# Minibinder variants against an actinomycete acyl carrier protein

The target was an acyl carrier protein from Actinomycetes, and the binder was a 74-residue minibinder that met it with two helices. All structures and binding outcomes described here were computed, not measured.

Target sequence: MSLRADLYADITGFLTAKCDADPDELSAESDLYNDIGIDSLDLVAMAQTLQGAYGISMDDERIGSLRTVGDVLEFAVSKVETTATV

Starting binder sequence: SNEGKTAAERVRELLEQMARKLERIAEKAEGYRRAYEGRGEPLGPSMALFLRAAPVEVINHYTRKIRRVLEEAQ

In silico complex, binder last:
């Protein structure tokens, strides 16, 4: 429960602080490119921030196929859970 | 009148936002280029793809927004 909340806060915090997203309009359903207007290097930078904060590897070519904030969240949750159990 | 900004002001803001993002992309690309040159290796395939795609994504996003503002001003 708190892992998802922490990751969601970090993801949306990055989007608002670094990518000019409107925090009042962000949700798990927000499209990264069409709604928020991030670029692929923003996505890489966000992944690198999460890697540093959670000690995980997000160096995965599938990062480019993530579409929504929720997609990023579930991908990051999966990586944290895999890293913690191994 | 709703927002209190003219079309010219809205376009200027969009151009400034686009310029900042393109400058950050150039900075990141230079940083990655130096890191990979230090190891004598080309960029990995995913990073090379992202570096090529990012400026196009920024240009397309802001061009669409600018055109919308100009259309609304007519």
């Amino acid at each position: 429960m708190s892992l998802r909340a922490d990751l969601y806060a970090d993801i949306t915090g990055f989007l608002t602080a670094k990518c000019d997203a409107d925090p009042d309009e962000l949700s798990a359903e927000s499209d990264l490119y069409n709604d928020i207007g991030i670029d692929s290097l923003d996505l890489v930078a966000m992944a690198q921030t999460l890697q540093g904060a959670y000690g995980i590897s997000m160096d995965d070519e599938r990062i480019g196929s993530l579409r929504t904030v929720g997609d990023v969240l579930e991908f990051a949750v999966s990586k944290v859970e895999t890293t913690a159990t191994v | 009148s709703n927002e209190g900004k003219t079309a010219a002001e809205r376009v200027r803001e969009l151009l400034e936002q686009m310029a900042r993002k393109l400058e950050r992309i150039a900075e990141k690309a230079e940083g990655y280029r130096r890191a990979y040159e230090g190891r004598g290796e080309p960029l990995g395939p995913s990073m090379a793809l992202f570096l090529r795609a990012a400026p196009v994504e920024v240009i397309n996003h802001y061009t669409r927004k600018i055109r919308r503002v100009l259309e609304e001003a007519q």

The site centred on the target's Gly37–Asp39 loop and the following helix, which carried Ser40, Leu41, Asp42 and Val44. Target residues Tyr33–Ile36 lay to one side and Asp60–Gly64 to the other. Each trial was made on, and compared with, the best design so far, called the reference. Changes were carried forward only where stated.

## Around target Ser40 and the preceding loop

Trial 1 combined R24Y on helix 1 with E57I on helix 2, and the predicted verdict was reduced binding. Binder Glu57 had hydrogen-bonded to target Ser40, although it sat near the like charge of Asp39, while binder Arg24 had only grazed target Lys18. Isoleucine cannot make those side-chain hydrogen bonds, but the variant could not be placed reliably, and neither change could be blamed alone.

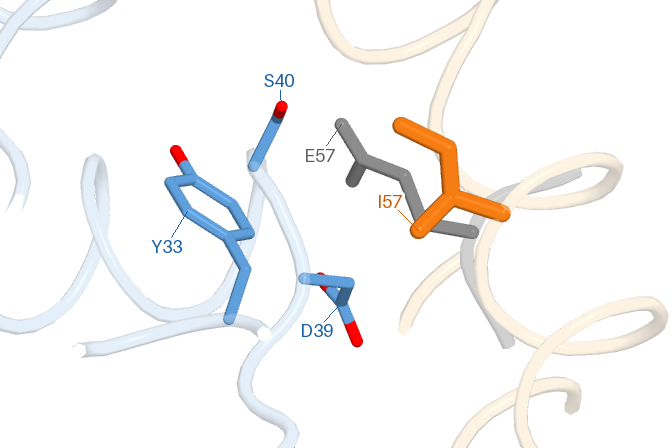
E57I overlaid on the reference pose, with the old side chain gray, the new one orange and target Tyr33, Asp39 and Ser40 blue. Throughout, dashed lines are the polar contacts of just the one model drawn; only those that persist from model to model count as bonds in the text.

Following M47L on helix 2 in trial 2, the modelled complex showed essentially unchanged binding. Methionine had rested against target Val44, whereas the shorter leucine only brushed Leu41. Binder Phe50 gained contact with target Asp60, which may have offset the loss.

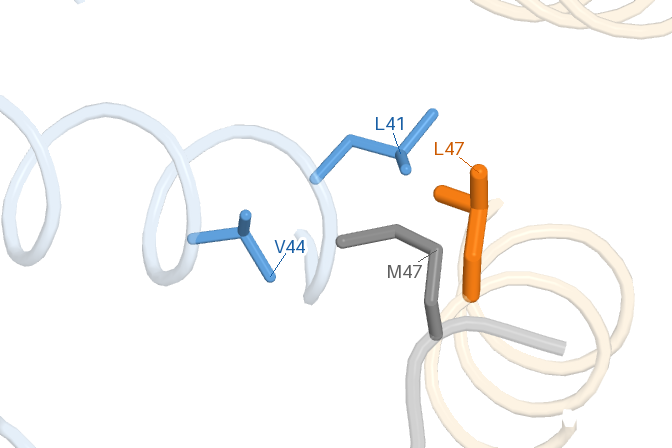
M47L beside target Leu41 and Val44.

Incorporating A53E on helix 2 in trial 3 did not appreciably alter predicted affinity. Both side chains made only marginal contact with target Ser40, so the added charge probably lay too far out to matter.

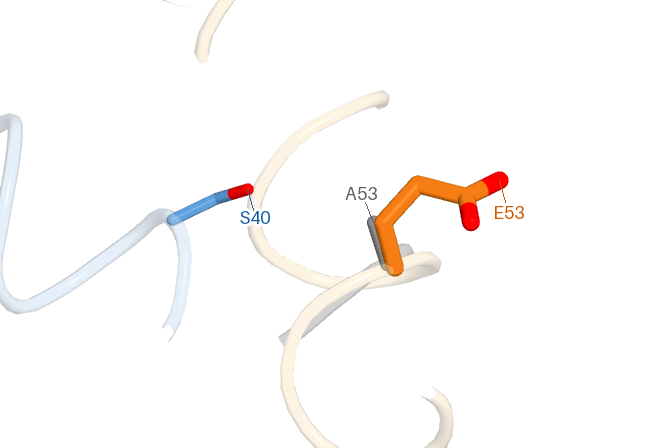
A53E beside target Ser40.

Once E57N and H61Y were in helix 2, in trial 4, predicted affinity was much higher, and this variant became the reference. Binder Asn57 kept the hydrogen bond to the target Ser40 backbone and lay against Tyr33 and Asp39, now without a repelling charge. Where histidine had contacted target Gly37, the larger tyrosine also covered Asn34 and Ile36.

Elsewhere, binder Lys28 formed a salt bridge with target Asp42, binder Ser46 met target Asp60, and the backbone of binder Phe50 hydrogen-bonded to target Ser40. Charge relief and broader packing were both plausible causes, but this trial could not separate them.

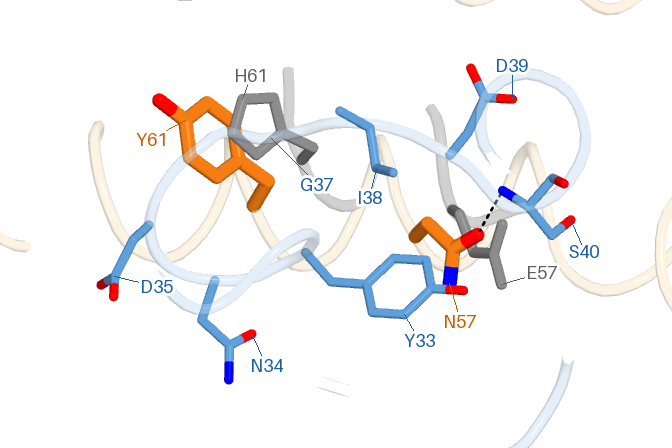
E57N and H61Y with target Tyr33, Asn34, Gly37, Asp39 and Ser40.

## Helix 2 near target Leu41 and Asp60

In trial 5, the predicted consequence of L51I was strengthened binding, and the change was carried forward. Both isomers packed against target Leu41, and binder Tyr32 now joined them there. Isoleucine branches closer to the backbone, which may have let the two helices fit better around this hydrophobic side chain.

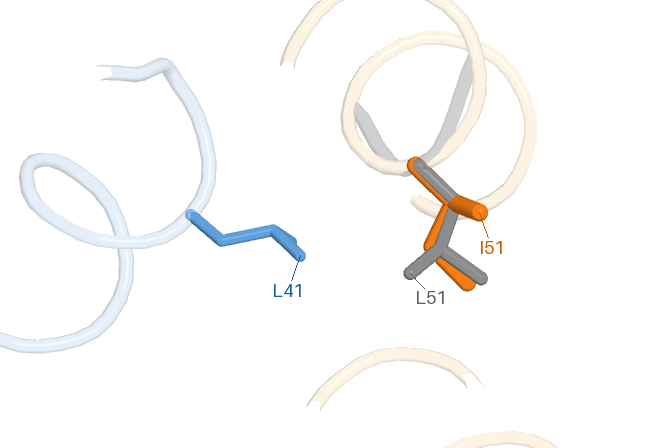
L51I beside target Leu41.

With L49R and A53P in trial 6, the binder was predicted to hold the target far more loosely. Binder Leu49 had made no consistent contact, whereas arginine hydrogen-bonded to the backbone of target Glu61. Proline, like alanine, only skimmed target Ser40. However, binder Tyr32 and Ile51 lost target Leu41, and binder Ser46 lost target Asp60. Proline may have distorted helix 2, though its effect was not isolated.

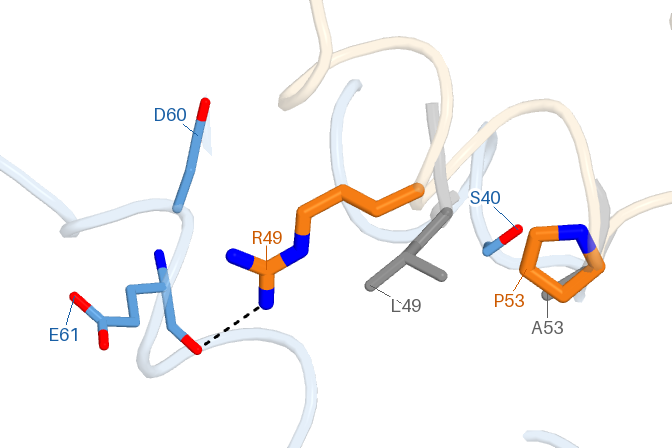
L49R and A53P with target Ser40, Asp60 and Glu61.

## From target Asn34 to Leu41

The computed verdict on Y61E, in trial 7, was greatly reduced binding. The ring that had covered target Asn34, Ile36 and Gly37 was gone, and no dependable pose emerged. Lost packing and a new negative charge facing an acidic surface were likely reasons.

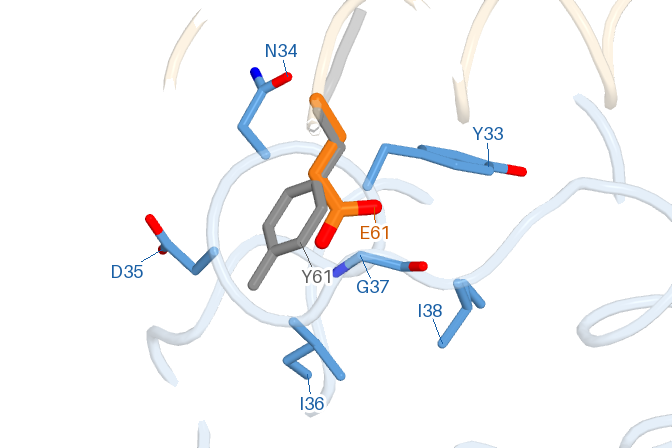
Y61E overlaid on the reference pose, with target Tyr33 through Ile38.

Following K21R on helix 1 in trial 8, predicted binding stayed about the same. In the reference, lysine only grazed target Cys19, Asp20, Gly37 and Asp42. Arginine hydrogen-bonded to the target Gly37 backbone and formed salt bridges with Asp39 and Asp42, while binder Arg64 gained a hydrogen bond to target Asn34. The contacts did not explain the lack of benefit, although exposed ion pairs often barely repay the cost of shedding water.

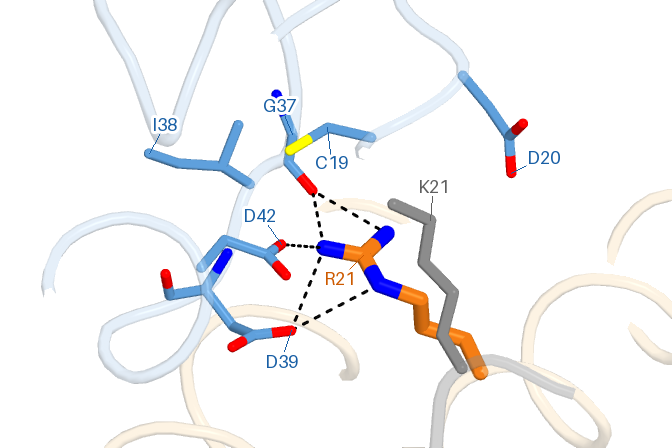
K21R with target Cys19, Asp20, Gly37, Asp39 and Asp42.

Incorporating Y61N in trial 9 reduced predicted affinity. The small amide hardly reached target Gly37 and gave up Asn34 and Ile36. Binder Arg64 also lost its hydrogen bond to the target Asn34 backbone, and binder Ile51 lost target Leu41. Because asparagine is neutral, the result suggested that the ring's coverage mattered apart from charge.

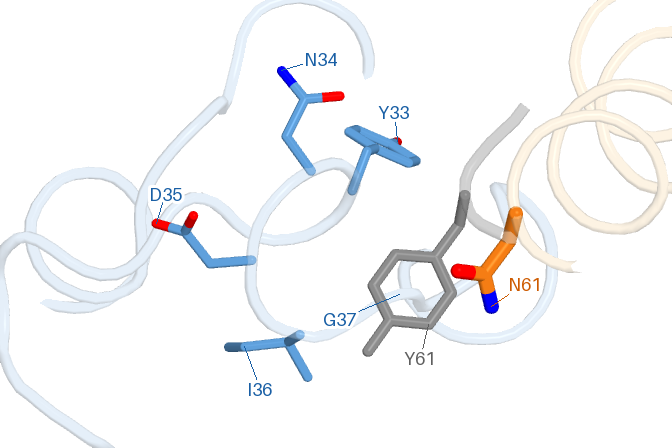
Y61N beside target Tyr33 through Gly37.

Once Y32M was in helix 1, in trial 10, computed affinity was roughly unchanged. Methionine took over the tyrosine's contact with target Leu41, although binder Ile51 lost its own. A flexible hydrophobic side chain apparently served as well as a ring here.

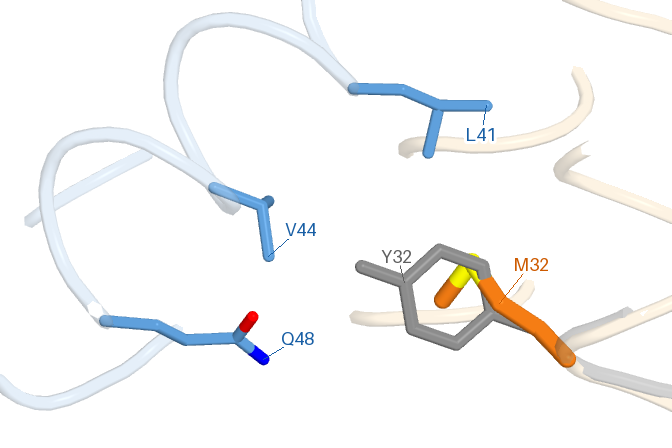
Y32M with target Leu41, Val44 and Gln48.

The modelled consequence of Y61T, in trial 11, was severely weakened binding. Threonine hydrogen-bonded to the backbone of target Tyr33 but did not reproduce the tyrosine's packing. Binder Ser46 also lost target Asp60, and binder Phe50 lost target Gly64. The new polar contact seemed a poor exchange for a broad aromatic face.

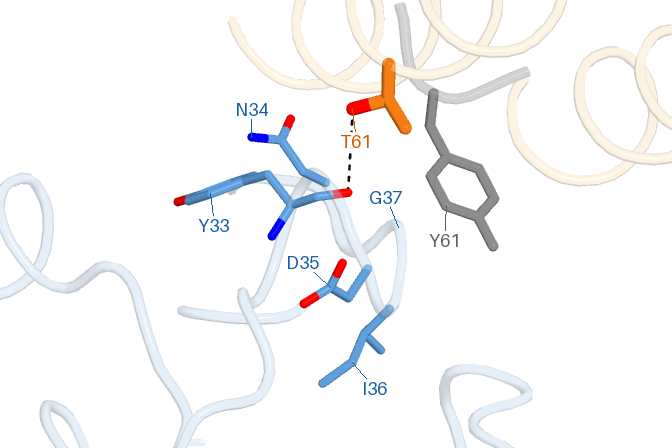
Y61T beside target Tyr33 through Gly37.

## Target Ser40 and the surfaces on either side

With F50W on helix 2 in trial 12, the binder was expected to bind more loosely. Phenylalanine had spanned target Ser40, Val44, Asp60, Ile63 and Gly64. Tryptophan kept the backbone hydrogen bond to Ser40 and most of this packing, but both it and binder Ser46 lost target Asp60. The larger ring may have fitted less well, and a new salt bridge from binder Lys21 to target Asp39 did not compensate.

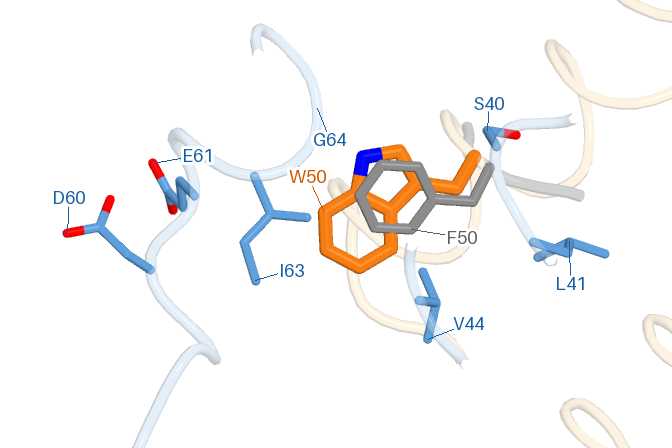
F50W with target Ser40, Val44, Asp60, Ile63 and Gly64.

In trial 13, the predicted verdict on F50L was reduced binding. Leucine retained only the packing and backbone hydrogen bond at target Ser40, and binder Ser46 again lost target Asp60. Leucine appeared too small to span the patch, making phenylalanine the best fit of the three.

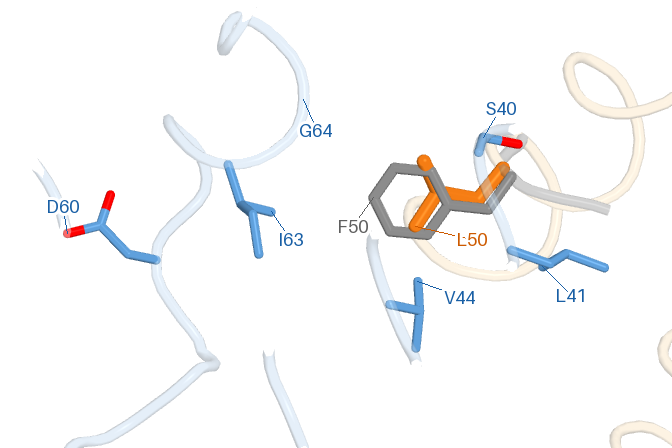
F50L with target Ser40, Val44, Asp60, Ile63 and Gly64.

Following A29W on helix 1 and N57V on helix 2, in trial 14, the modelled complex showed badly impaired binding. Valine still lay against target Tyr33 and Asp39 but lacked the hydrogen bond to Ser40. Alanine had just reached target Leu41, while tryptophan found no stable partner. Binder Phe50, Tyr61 and Arg64 lost contacts with target Asp60, Ile36 and Asn34 respectively, as binder Ile25 and Ser46 picked up target Leu41 and Asp59. This suggested a shifted pose, which either change could have caused.

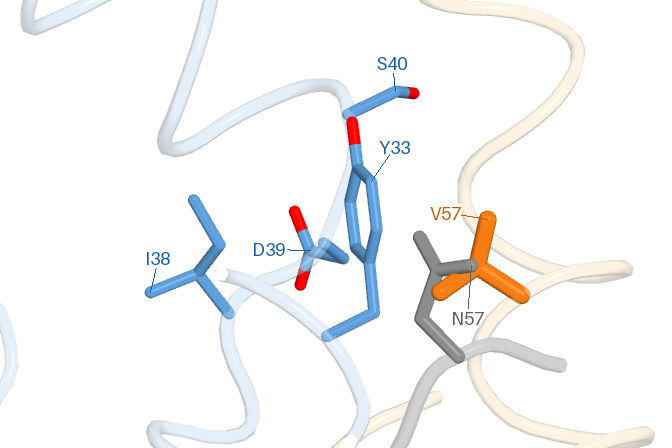
N57V with target Tyr33, Ile38, Asp39 and Ser40.

## Both helices across target Gly37 to Leu41

Incorporating I25A on helix 1 in trial 15 boosted predicted affinity, and the variant became the reference. Isoleucine had pressed against target Asp39, whereas alanine only lightly touched Asp39 and Leu41. Binder Lys21 gained a salt bridge with target Asp20. Removing hydrophobic bulk beside a carboxylate may have let helix 1 settle more favorably against the acidic surface.

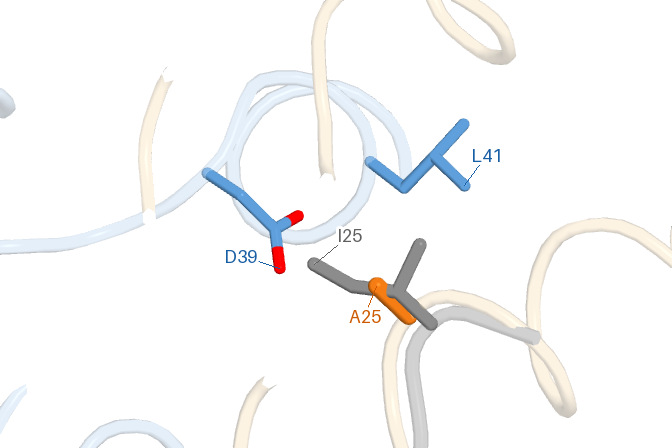
I25A beside target Asp39 and Leu41.

Once A29L was in the sequence, in trial 16, predicted affinity was much lower. Leucine made fuller contact with target Leu41 than alanine had, and binder Met47 reached target Ile63. However, binder Lys21 traded target Cys19 and Asp20 for Gly37 and Asp42, and binder Lys28 lost its salt bridge to target Asp39. The extra bulk probably displaced helix 1.

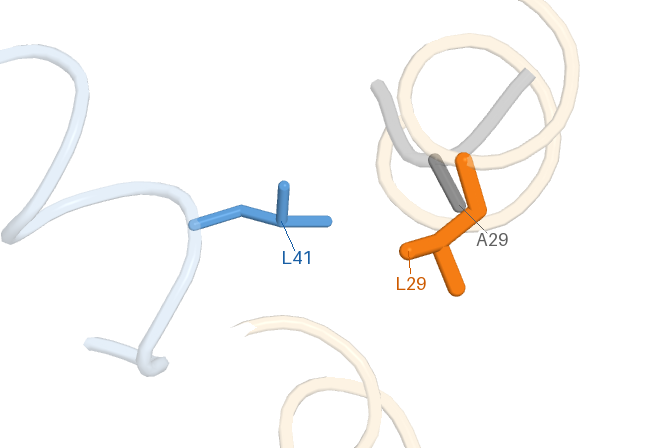
A29L beside target Leu41.

In trial 17, the computed consequence of Y61F was preserved binding. Phenylalanine covered target Asn34, Ile36 and Gly37 as tyrosine had, although binder Arg24 lost its salt bridge with target Asp20. The ring therefore seemed to matter more than the hydroxyl.

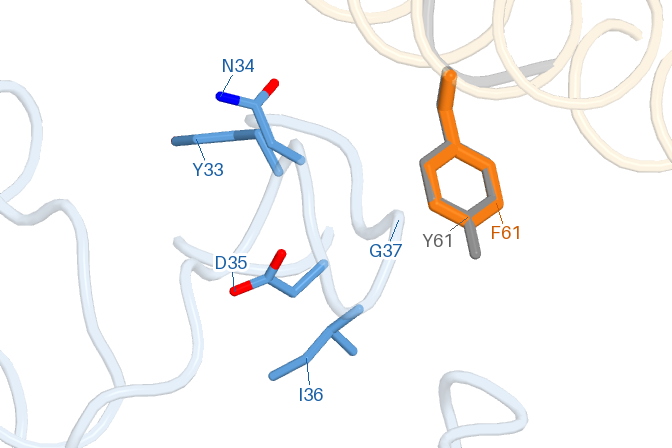
Y61F beside target Tyr33 through Gly37.

With V58K and Y61L on helix 2 in trial 18, the binder was predicted to bind far more loosely. Binder Val58 had lain at the edge of target Asp39, and binder Tyr61 across target Asn34, Ile36 and Gly37. The variant had no trustworthy pose from which to read new contacts. Losing the ring fitted the earlier results at position 61, but the lysine's share was unknown.

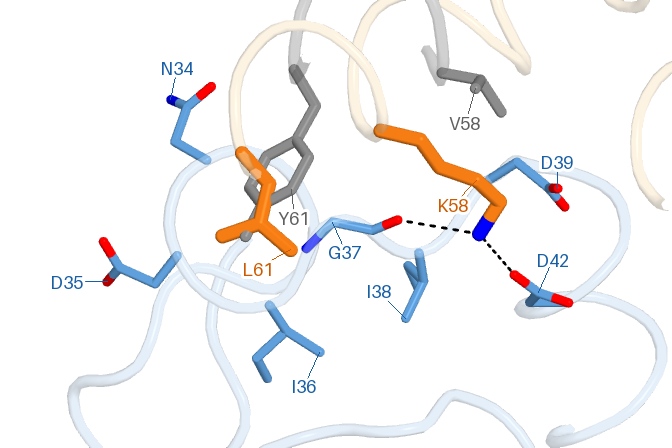
V58K and Y61L with target Asn34, Ile36, Gly37, Asp39 and Asp42.

## The whole interface

The best design was that of trial 15, carrying I25A, L51I, E57N and H61Y. Its interface was modelled with confidence, and its predicted binding was far better than that of the start.

Final binder sequence: SNEGKTAAERVRELLEQMARKLERAAEKAEGYRRAYEGRGEPLGPSMALFIRAAPVNVINYYTRKIRRVLEEAQ

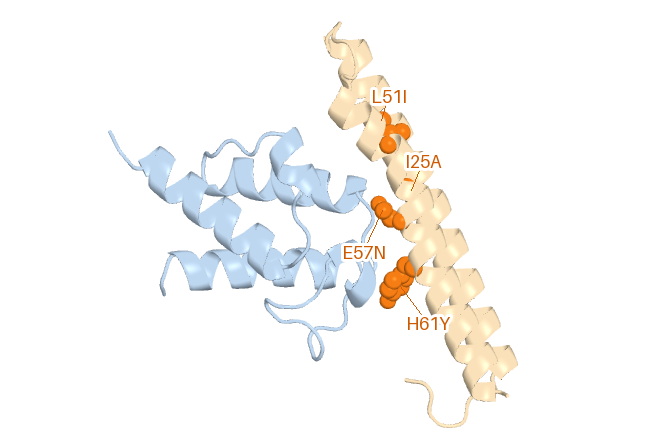
The final complex, with the target pale blue, the binder pale orange and side chains that differ from the start as orange spheres.

The predictions favored two aromatic anchors on binder helix 2: phenylalanine at 50, spanning target Ser40, Val44 and the Asp60–Gly64 patch, and tyrosine or phenylalanine at 61, over target Asn34, Ile36 and Gly37. Between them, binder Asn57 offered an uncharged hydrogen bond to target Ser40, though it was never tested alone. Around target Leu41, the favored binder residues were isoleucine at 51, tyrosine or methionine at 32, and alanine at 25 and 29. Binder Lys21, Arg24 and Lys28 supplied positive charge opposite target Asp20, Asp39 and Asp42.

The predictions argued against non-aromatic residues at binder position 61, a larger or smaller side chain at 50, and bulk at 25 or 29. Less certainly, because the changes came in pairs, they also disfavored proline within helix 2 and branched hydrophobic residues at 57.